# Antibody variants against a Mesorhizobium DUF6894 family protein

Target, a DUF6894 family protein from Mesorhizobium: MPRFFFDLADDGEIHPDTEGVDLPTLESVENEATRALLEIVKDQKSHGFREVAFRVRDQASQLFVVKVTFELSREVRDG

Starting antibody Fv, numbered sequentially along each chain: VH: EVQLVQSGAEVKKPGESLKISCKGSGYRFTHSIIGWVRQMPGKGLEWMGVIFPQISDTRYSPSFQGQVTISADKSISTAYLQWSSLKASDTAMYYCARRNILPGSDGTIDGMDVWGKGTTVTVSS VL: QSVLTQPPSASGTPGQRVTISCSGSSSKFEDEEVYWYQQLPGTAPKLFIYRDNNRPSGVPDRFSGSKSGTSASLAISGLRSEDEADYYCAASAGFLSPTVFGTGTKVTVL

Computed backbone of the complex, before any changes:
Amino acid sequence: MPRFFFDLADDGEIHPDTEGVDLPTLESVENEATRALLEIVKDQKSHGFREVAFRVRDQASQLFVVKVTFELSREVRDG
Amino acid sequence: EVQLVQSGAEVKKPGESLKISCKGSGYRFTHSIIGWVRQMPGKGLEWMGVIFPQISDTRYSPSFQGQVTISADKSISTAYLQWSSLKASDTAMYYCARRNILPGSDGTIDGMDVWGKGTTVTVSS
Amino acid sequence: QSVLTQPPSASGTPGQRVTISCSGSSSKFEDEEVYWYQQLPGTAPKLFIYRDNNRPSGVPDRFSGSKSGTSASLAISGLRSEDEADYYCAASAGFLSPTVFGTGTKVTVL
């Protein structure tokens, strides 16, 4: 089985995946990265902005990036 | 082999501090969270809280917020549960368990799929 | 509202089907996923069912889970003496969200 590495970016801080995981297909990699990322952001506790991404690579090259951006923008009222 | 190895049994007196450990091996520490579960003698399972060690994101059950500290050192694949001042009511079995965020080559499953054997904590005068 | 109620006990003779209920007291339960754990005497819990109705590798297919509305259940068909244990349901909305364990059910094989 091919081995894939899931580097995590959290508001720009990169956390490399040095171990990786063996998965059977590229589609399963995309699905699992997407699912995992959505689960991570479900418990969002940050204030008004957060950006979390998986940067997925194999041993040779970067394959894709899955990114979620949460932003809470308040409309300014006269005050 | 995927394992969570917990530190040994503890016998303590009220007011003492304690830090117990849970070391993961044979799996991808950055692909999981570690949860802590209390089981008082003859009672059921109680979720205490979790940590995602990759980003040091920690969450507590309301019943345990402020009562314990959950932490991790990802460089040695170890999670910790800590009391600053033990009470007799802290006498219990304490389990750690992992929950994978990403699948592994072993057919990864959701839920707390690997558990430590537990650390018995006895607090008595 | 964060209470999952289970019957305190259930029993059957070898070969029978035993069903254990797990009831949530809040509407949040409908949006949560249910997990089942077996705890043999003197041992750590073991995951038997995840995401309502899935079995991990190594769990016999005579164990099945289901969820409908505010209730979930674990069924054990073909009851065997080794199934005598405590069984806990659990519910969670996400990886970092609180997990709520049920009150537990002791299964006795007569």

All structures and binding outcomes here were computed predictions, not laboratory measurements.

## Heavy-chain I55Y

The I55Y change in CDR-H2 left predicted binding about the same. Heavy-chain Ile55 had rested against the target's His15, whereas tyrosine hydrogen-bonded to Asp10 and touched Asp10, Gln44 and Arg50. The larger, more polar side chain seemed to trade one set of contacts for another of similar worth. The starting design remained the template, the best so far and the basis for the next variant.

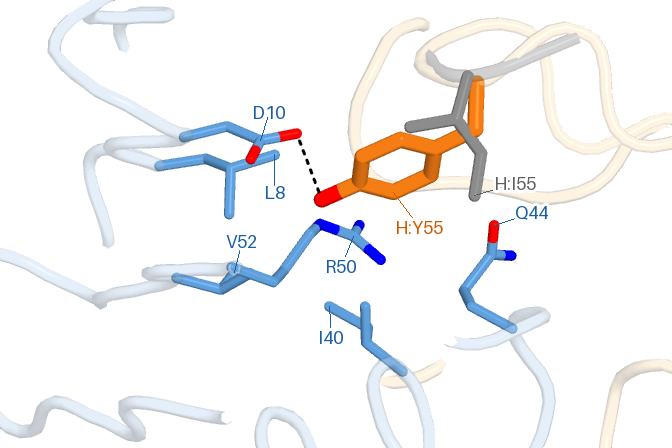
Heavy-chain I55Y near target Asp10, Gln44 and Arg50, with the old binder laid onto the new pose, the old side chain gray, the new one orange and target residues blue. The close-ups each come from a single predicted structure, whose polar contacts are dashed; the discussion ignores those that don't recur across predictions.

## Heavy-chain R28S

R28S, in CDR-H1, gave a better predicted binder. Heavy-chain Arg28 had touched the target's Gly20 and Val21 and hydrogen-bonded to the Gly20 backbone, but it also lay near the like-charged Arg3. Serine sat against target Glu19 and bonded to it through its own backbone, while light-chain Glu33 gained a salt bridge to target Arg35. Shedding a long side chain and its charge repulsion probably helped. This variant became the template.

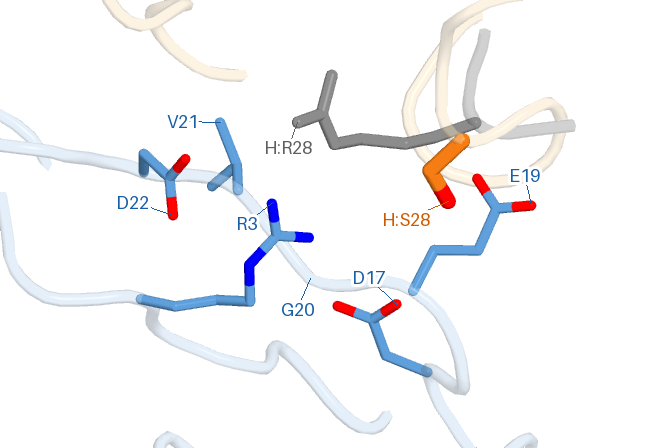
Heavy-chain R28S with target Arg3, Glu19, Gly20 and Val21.

## Heavy-chain P103F

With P103F in CDR-H3, the antibody was a far better predicted binder. Heavy-chain Pro103 had touched the target's Val29 and Glu32. Phenylalanine lay against Glu32 and Arg35 on the target's helix and made a backbone hydrogen bond to Glu32. The gain may have come from the ring covering the aliphatic parts of those side chains, or from freeing a backbone NH, which proline lacks.

Heavy-chain Ile101 also gained a backbone hydrogen bond to target Arg35 and contact with Ile40. The improvement came despite some losses, including the salt bridge from heavy-chain Asp110 to Arg35. Phe103 was carried into the template.

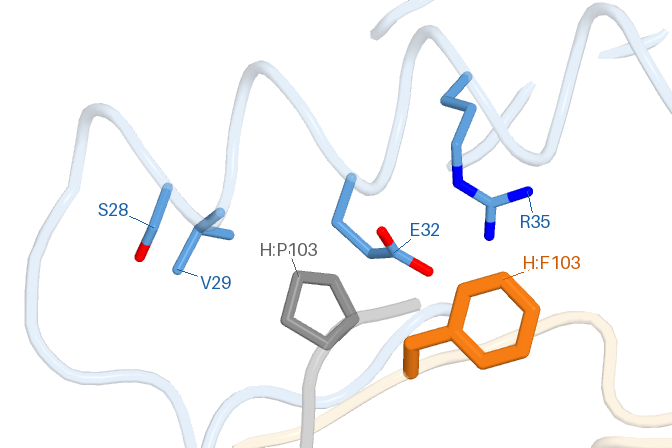
Heavy-chain P103F with target Val29, Glu32 and Arg35.

## Heavy-chain L102T

L102T, next door in CDR-H3, produced a far poorer predicted binder. Heavy-chain Leu102 had nestled against the target's hydrophobic Phe6 and Val21. The threonine variant could not be placed reliably on the target, so its contacts were uncertain. A shorter, more polar side chain presumably failed to fill that nonpolar patch, and leucine was retained.

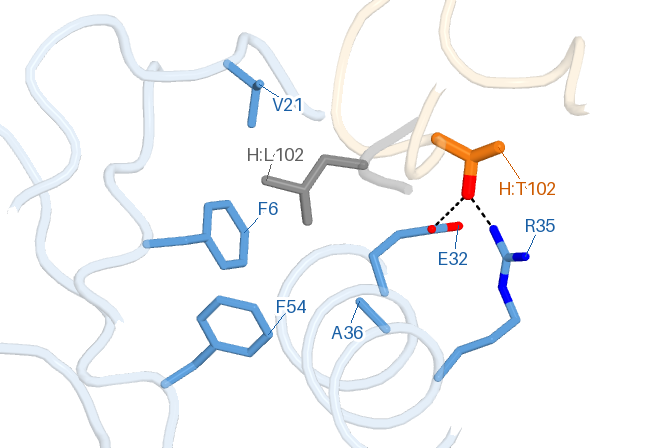
Heavy-chain L102T with target Phe6, Val21, Ala36 and Phe54.

## Heavy-chain I101K

The I101K variant, also in CDR-H3, was a far poorer predicted binder. Heavy-chain Ile101 had leaned on the target's Ile40 and hydrogen-bonded to Arg35 through its backbone, but lysine only grazed Arg35. Heavy-chain Phe103 found new partners, while Ser28, Phe52 and Gln54 lost contacts. Putting a charge in place of a hydrophobic anchor appeared to unsettle the whole pose. The template was unchanged.

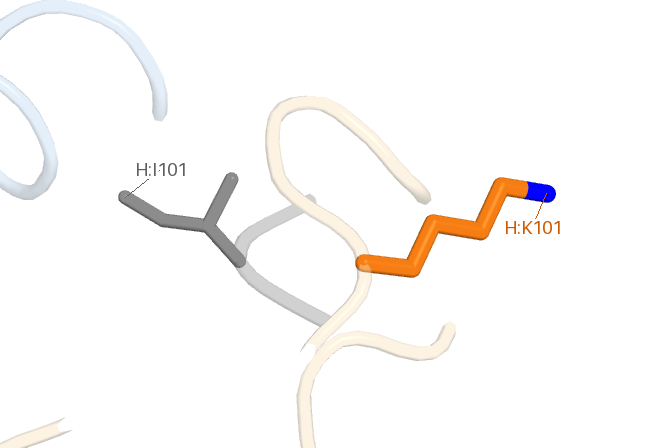
Heavy-chain I101K, with the old binder laid onto the new pose and no target residue near enough to be drawn.

## Heavy-chain S28M

A poorer predicted binder came from S28M in CDR-H1. In the template, heavy-chain Ser28 simply touched the target's Glu19. Methionine spread across Asp17, Thr18 and Glu19 and made a backbone hydrogen bond to Glu19. Those added contacts did not account for the decline, although a long, nonpolar side chain may have been ill suited to this acidic loop. Serine stayed.

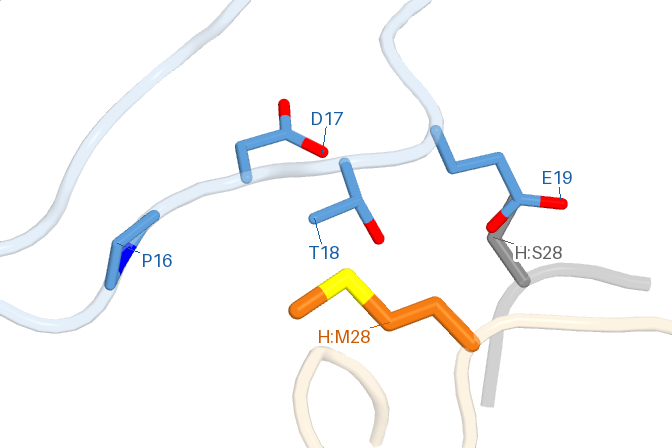
Heavy-chain S28M with target Asp17, Thr18 and Glu19.

## Light-chain F95A

F95A, in CDR-L3, made the antibody a better predicted binder. Light-chain Phe95 had pressed against the target's Glu39 and hydrogen-bonded to it through the backbone. Alanine kept the bond and gave up the side-chain contact. The backbone therefore seemed to do the useful work, with the bulky ring perhaps an awkward neighbor for the carboxylate. This variant became the template.

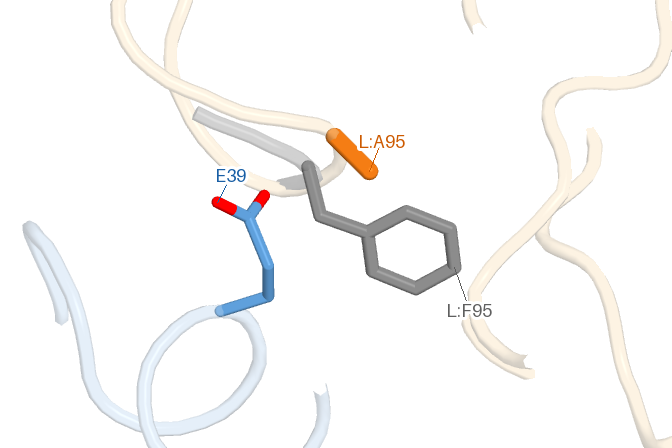
Light-chain F95A with target Glu39.

## Heavy-chain Q54Y

Introducing Q54Y into CDR-H2 yielded a far poorer predicted binder. Heavy-chain Gln54 had hydrogen-bonded to the target's backbone at His15 and Pro16, and its own backbone had bonded to His15. Tyrosine touched Leu8 and His15 but made none of these bonds. Heavy-chain Asp57 also lost its salt bridge to target Arg50, and heavy-chain Arg59 its bond to the Ile40 backbone. The ring probably could not replace the amide's bonding and disturbed the loop, so the change was dropped.

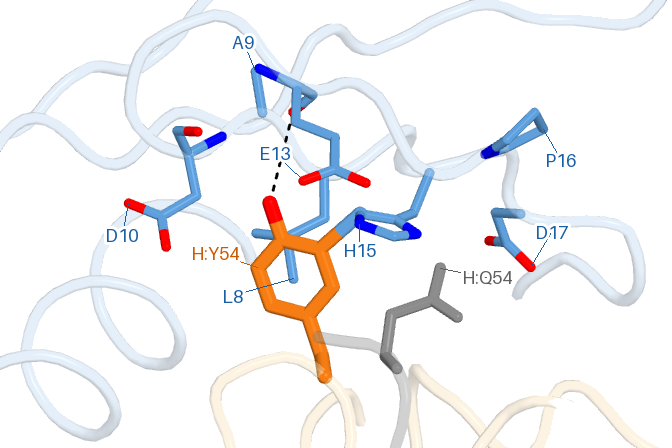
Heavy-chain Q54Y with target Leu8, His15 and Pro16.

## Heavy-chain Q54D

Q54D at the same position was a poorer predicted binder than the template. Aspartate preserved the bond from its own backbone to the target's His15, but not glutamine's bonds to the His15 and Pro16 backbone. Heavy-chain His31 also exchanged its bond to target Asp17 for one to the Phe6 backbone. Aspartate is shorter and cannot donate a side-chain hydrogen bond, which suggested that both reach and an amide mattered here. Gln54 was kept.

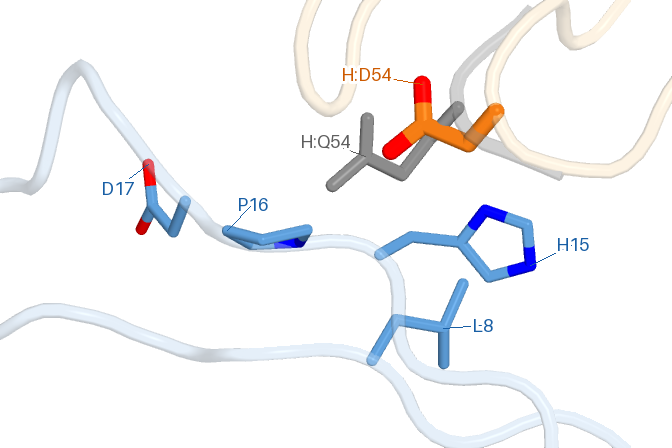
Heavy-chain Q54D with target His15, Pro16 and Asp17.

## Light-chain L96F

L96F in CDR-L3 was neither a better nor a poorer predicted binder. Light-chain Leu96 had touched the target's Ile40, and phenylalanine kept that contact while extending to Glu39. Either hydrophobic side chain apparently covered Ile40 adequately. The template kept leucine.

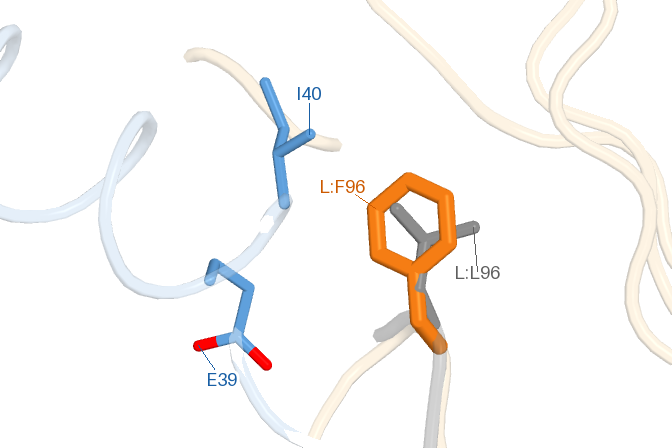
Light-chain L96F with target Glu39 and Ile40.

## Heavy-chain D57E

Predicted binding hardly moved with D57E in CDR-H2. Like heavy-chain Asp57, glutamate formed a salt bridge with the target's Arg50, though it also came near the like-charged Asp10. The extra length seemed to offer nothing once the bridge was in place, and the change was not adopted.

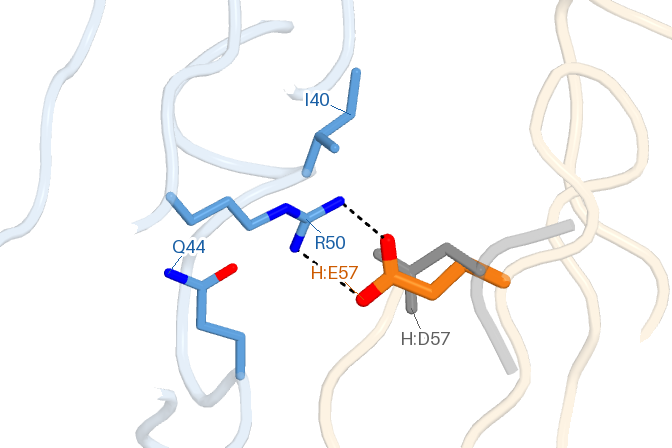
Heavy-chain D57E with target Ile40, Gln44 and Arg50.

## Light-chain A95V

The A95V variant in CDR-L3 was a comparable predicted binder. Valine made the same backbone hydrogen bond to the target's Glu39 as light-chain Ala95, although heavy-chain Arg59 lost its bond to the target's Ile40 backbone. The result fitted a position that worked through its main chain and tolerated a modest side chain. Alanine remained in the template.

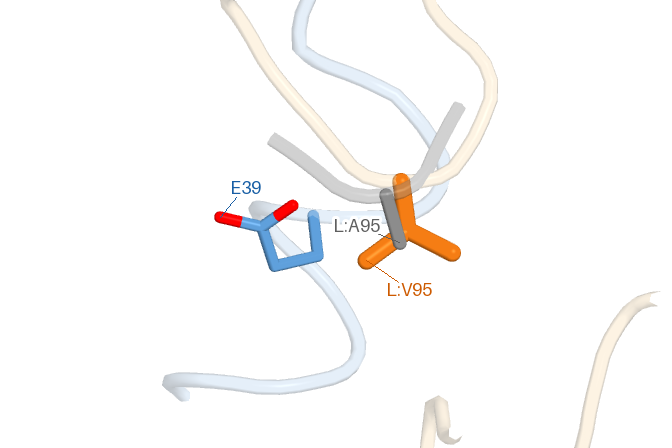
Light-chain A95V with target Glu39.

## Heavy-chain S105D

S105D, in CDR-H3, made no real difference to predicted binding. Heavy-chain Ser105 had touched the target's Met1 and bonded to the Asp22 backbone through both its main chain and its hydroxyl. Aspartate lost only the side-chain bond, suggesting that the backbone pairing and Met1 contact sufficed. The template was unchanged.

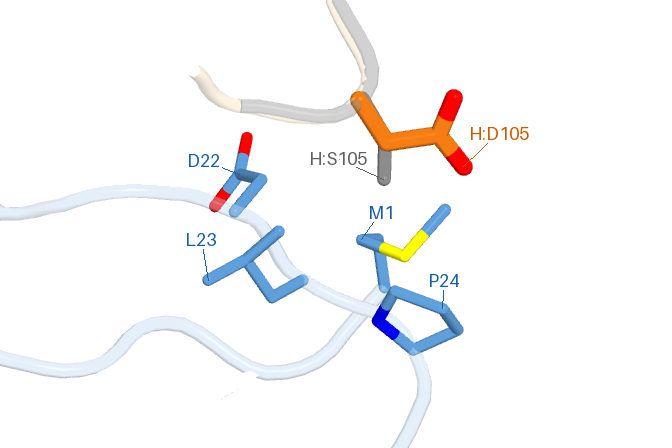
Heavy-chain S105D with target Met1 and Asp22.

## Heavy-chain I101E

I101E in CDR-H3 resulted in a far poorer predicted binder. Glutamate lost isoleucine's contact with the target's Ile40 and its backbone bond to Arg35, and merely brushed Arg35 despite their opposite charges. Heavy-chain Thr30 and Leu102 gained hydrogen bonds, but Ser28, Phe52 and Ile55 lost contacts. Since lysine had fared similarly, the likely cause was the loss of hydrophobic packing, whatever the sign of the charge. Ile101 stayed.

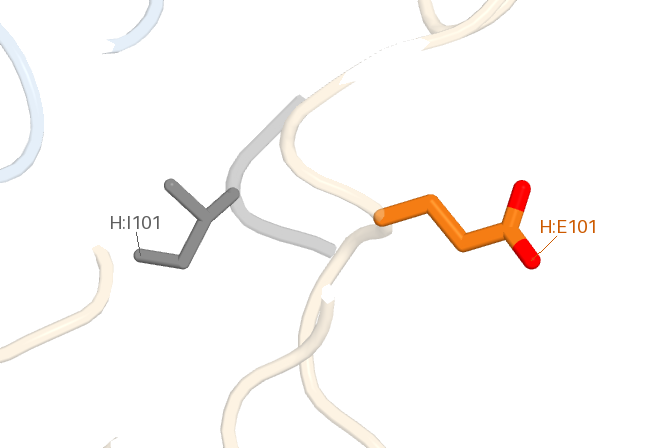
Heavy-chain I101E, with the old binder laid onto the new pose and no target residue within drawing range.

## Heavy-chain S28P

The antibody was an equivalent predicted binder with S28P in CDR-H1. Proline rested on the target's Glu19 just as heavy-chain Ser28 had, implying that the position needed neither a hydroxyl nor a backbone NH. The change was not carried forward.

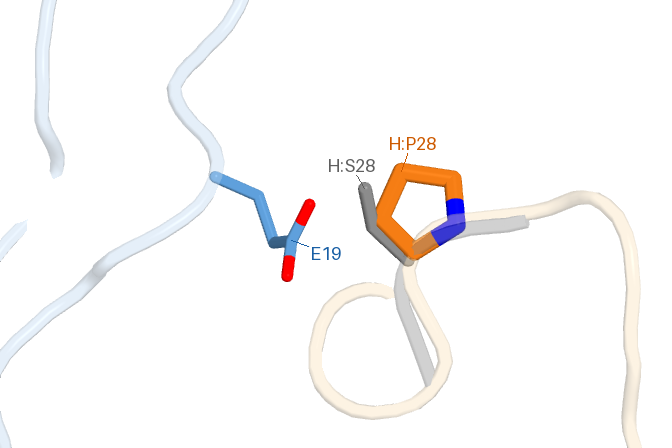
Heavy-chain S28P with target Glu19.

## Light-chain G94N

G94N in CDR-L3 left predicted binding roughly level. Light-chain Gly94 had scarcely reached the target's Glu39 and Lys42, while asparagine made fuller contact with both. However, light-chain Ala93 lost its backbone bond to Lys42, and Ala95 its bond to Glu39. The gains and losses may have cancelled, and glycine was retained.

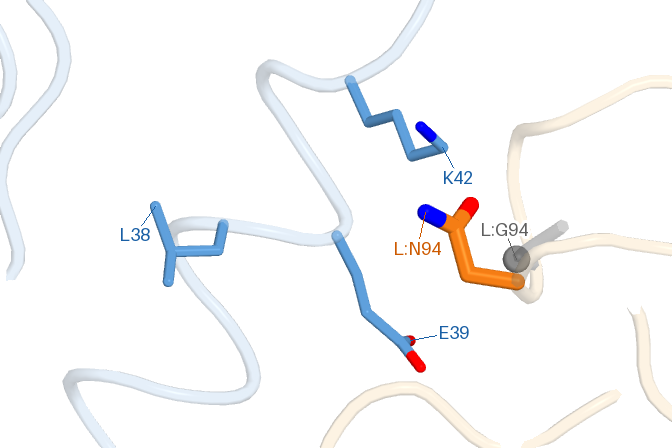
Light-chain G94N with target Glu39 and Lys42.

## Heavy-chain S28T

S28T in CDR-H1 gave a similar predicted binder to the template. Threonine touched the target's Glu19, as serine did. Serine, proline and threonine had now proved interchangeable in the predictions, while arginine and methionine did worse, pointing to a preference for compact side chains. The template kept Ser28.

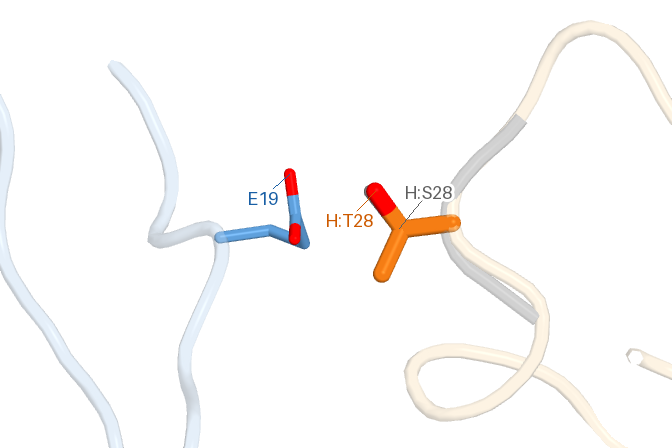
Heavy-chain S28T with target Glu19.

## Heavy-chain H31R

With H31R in CDR-H1, the variant was a poorer predicted binder. Heavy-chain His31 had hydrogen-bonded to the target's Asp17 and touched Asp17 and Gly20. Arginine formed salt bridges to Asp17 and Glu19 and bonded to the Gly20 backbone, and heavy-chain Asp106 gained a bridge to target Arg3.

Yet heavy-chain Gln54 lost its bond to the target's Pro16 backbone, and heavy-chain Asp57 its bridge to Arg50. The longer side chain may have satisfied the acidic loop at the expense of CDR-H2. Histidine was kept.

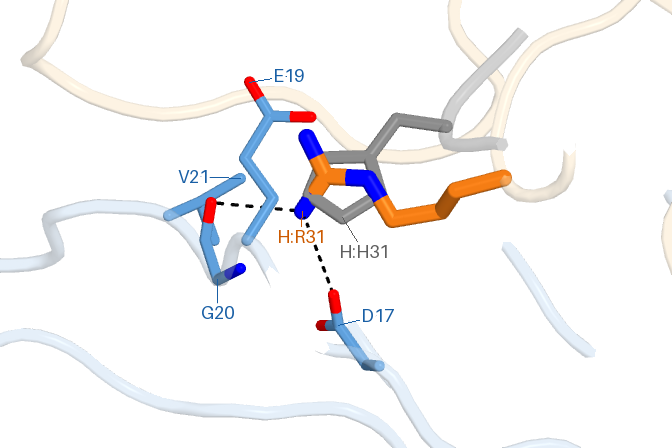
Heavy-chain H31R with target Asp17, Glu19 and Gly20.

## The final design

The best design carried heavy-chain R28S and P103F and light-chain F95A. It was a far better predicted binder than the starting antibody, and its interface was modelled with confidence.

Final sequence: VH: EVQLVQSGAEVKKPGESLKISCKGSGYSFTHSIIGWVRQMPGKGLEWMGVIFPQISDTRYSPSFQGQVTISADKSISTAYLQWSSLKASDTAMYYCARRNILFGSDGTIDGMDVWGKGTTVTVSS VL: QSVLTQPPSASGTPGQRVTISCSGSSSKFEDEEVYWYQQLPGTAPKLFIYRDNNRPSGVPDRFSGSKSGTSASLAISGLRSEDEADYYCAASAGALSPTVFGTGTKVTVL

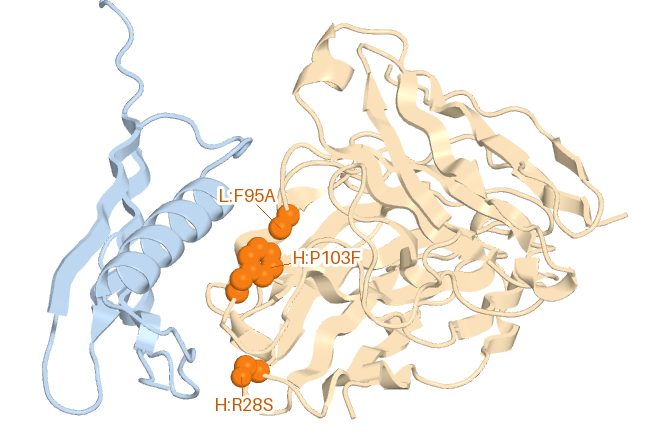
The whole final complex, with the target pale blue, the binder pale orange and the side chains that differ from the start as orange spheres.

## What the predictions favored for this target

The predictions favored a hydrophobic CDR-H3 core: heavy-chain Ile101 against the target's Ile40, Leu102 against Phe6 and Val21, and Phe103 against Arg35 with a backbone bond to Glu32. Either charge at 101, or threonine at 102, was very costly, and phenylalanine far outperformed proline at 103.

In CDR-H2, the preferred residue at heavy-chain 54 was glutamine, whose amide reached the target's His15 and Pro16 backbone where tyrosine and aspartate did not. Either acidic residue at 57 paired with target Arg50. Heavy-chain Phe52 covered target Leu8 and Ile40, though it was never varied.

Along the target's loop from Asp17 to Gly20, the predictions favored a compact residue at heavy-chain 28 and histidine over arginine at 31. Beside target Glu39, light-chain 95 did best with a small side chain and its backbone bond intact. Heavy-chain 55 and 105 and light-chain 94 and 96 tolerated the changes tried, without benefit.

Overall, the predictions argued against polar residues in the hydrophobic core, long side chains at the acidic loop, and new contacts bought at the expense of the CDR-H2 hydrogen bonds.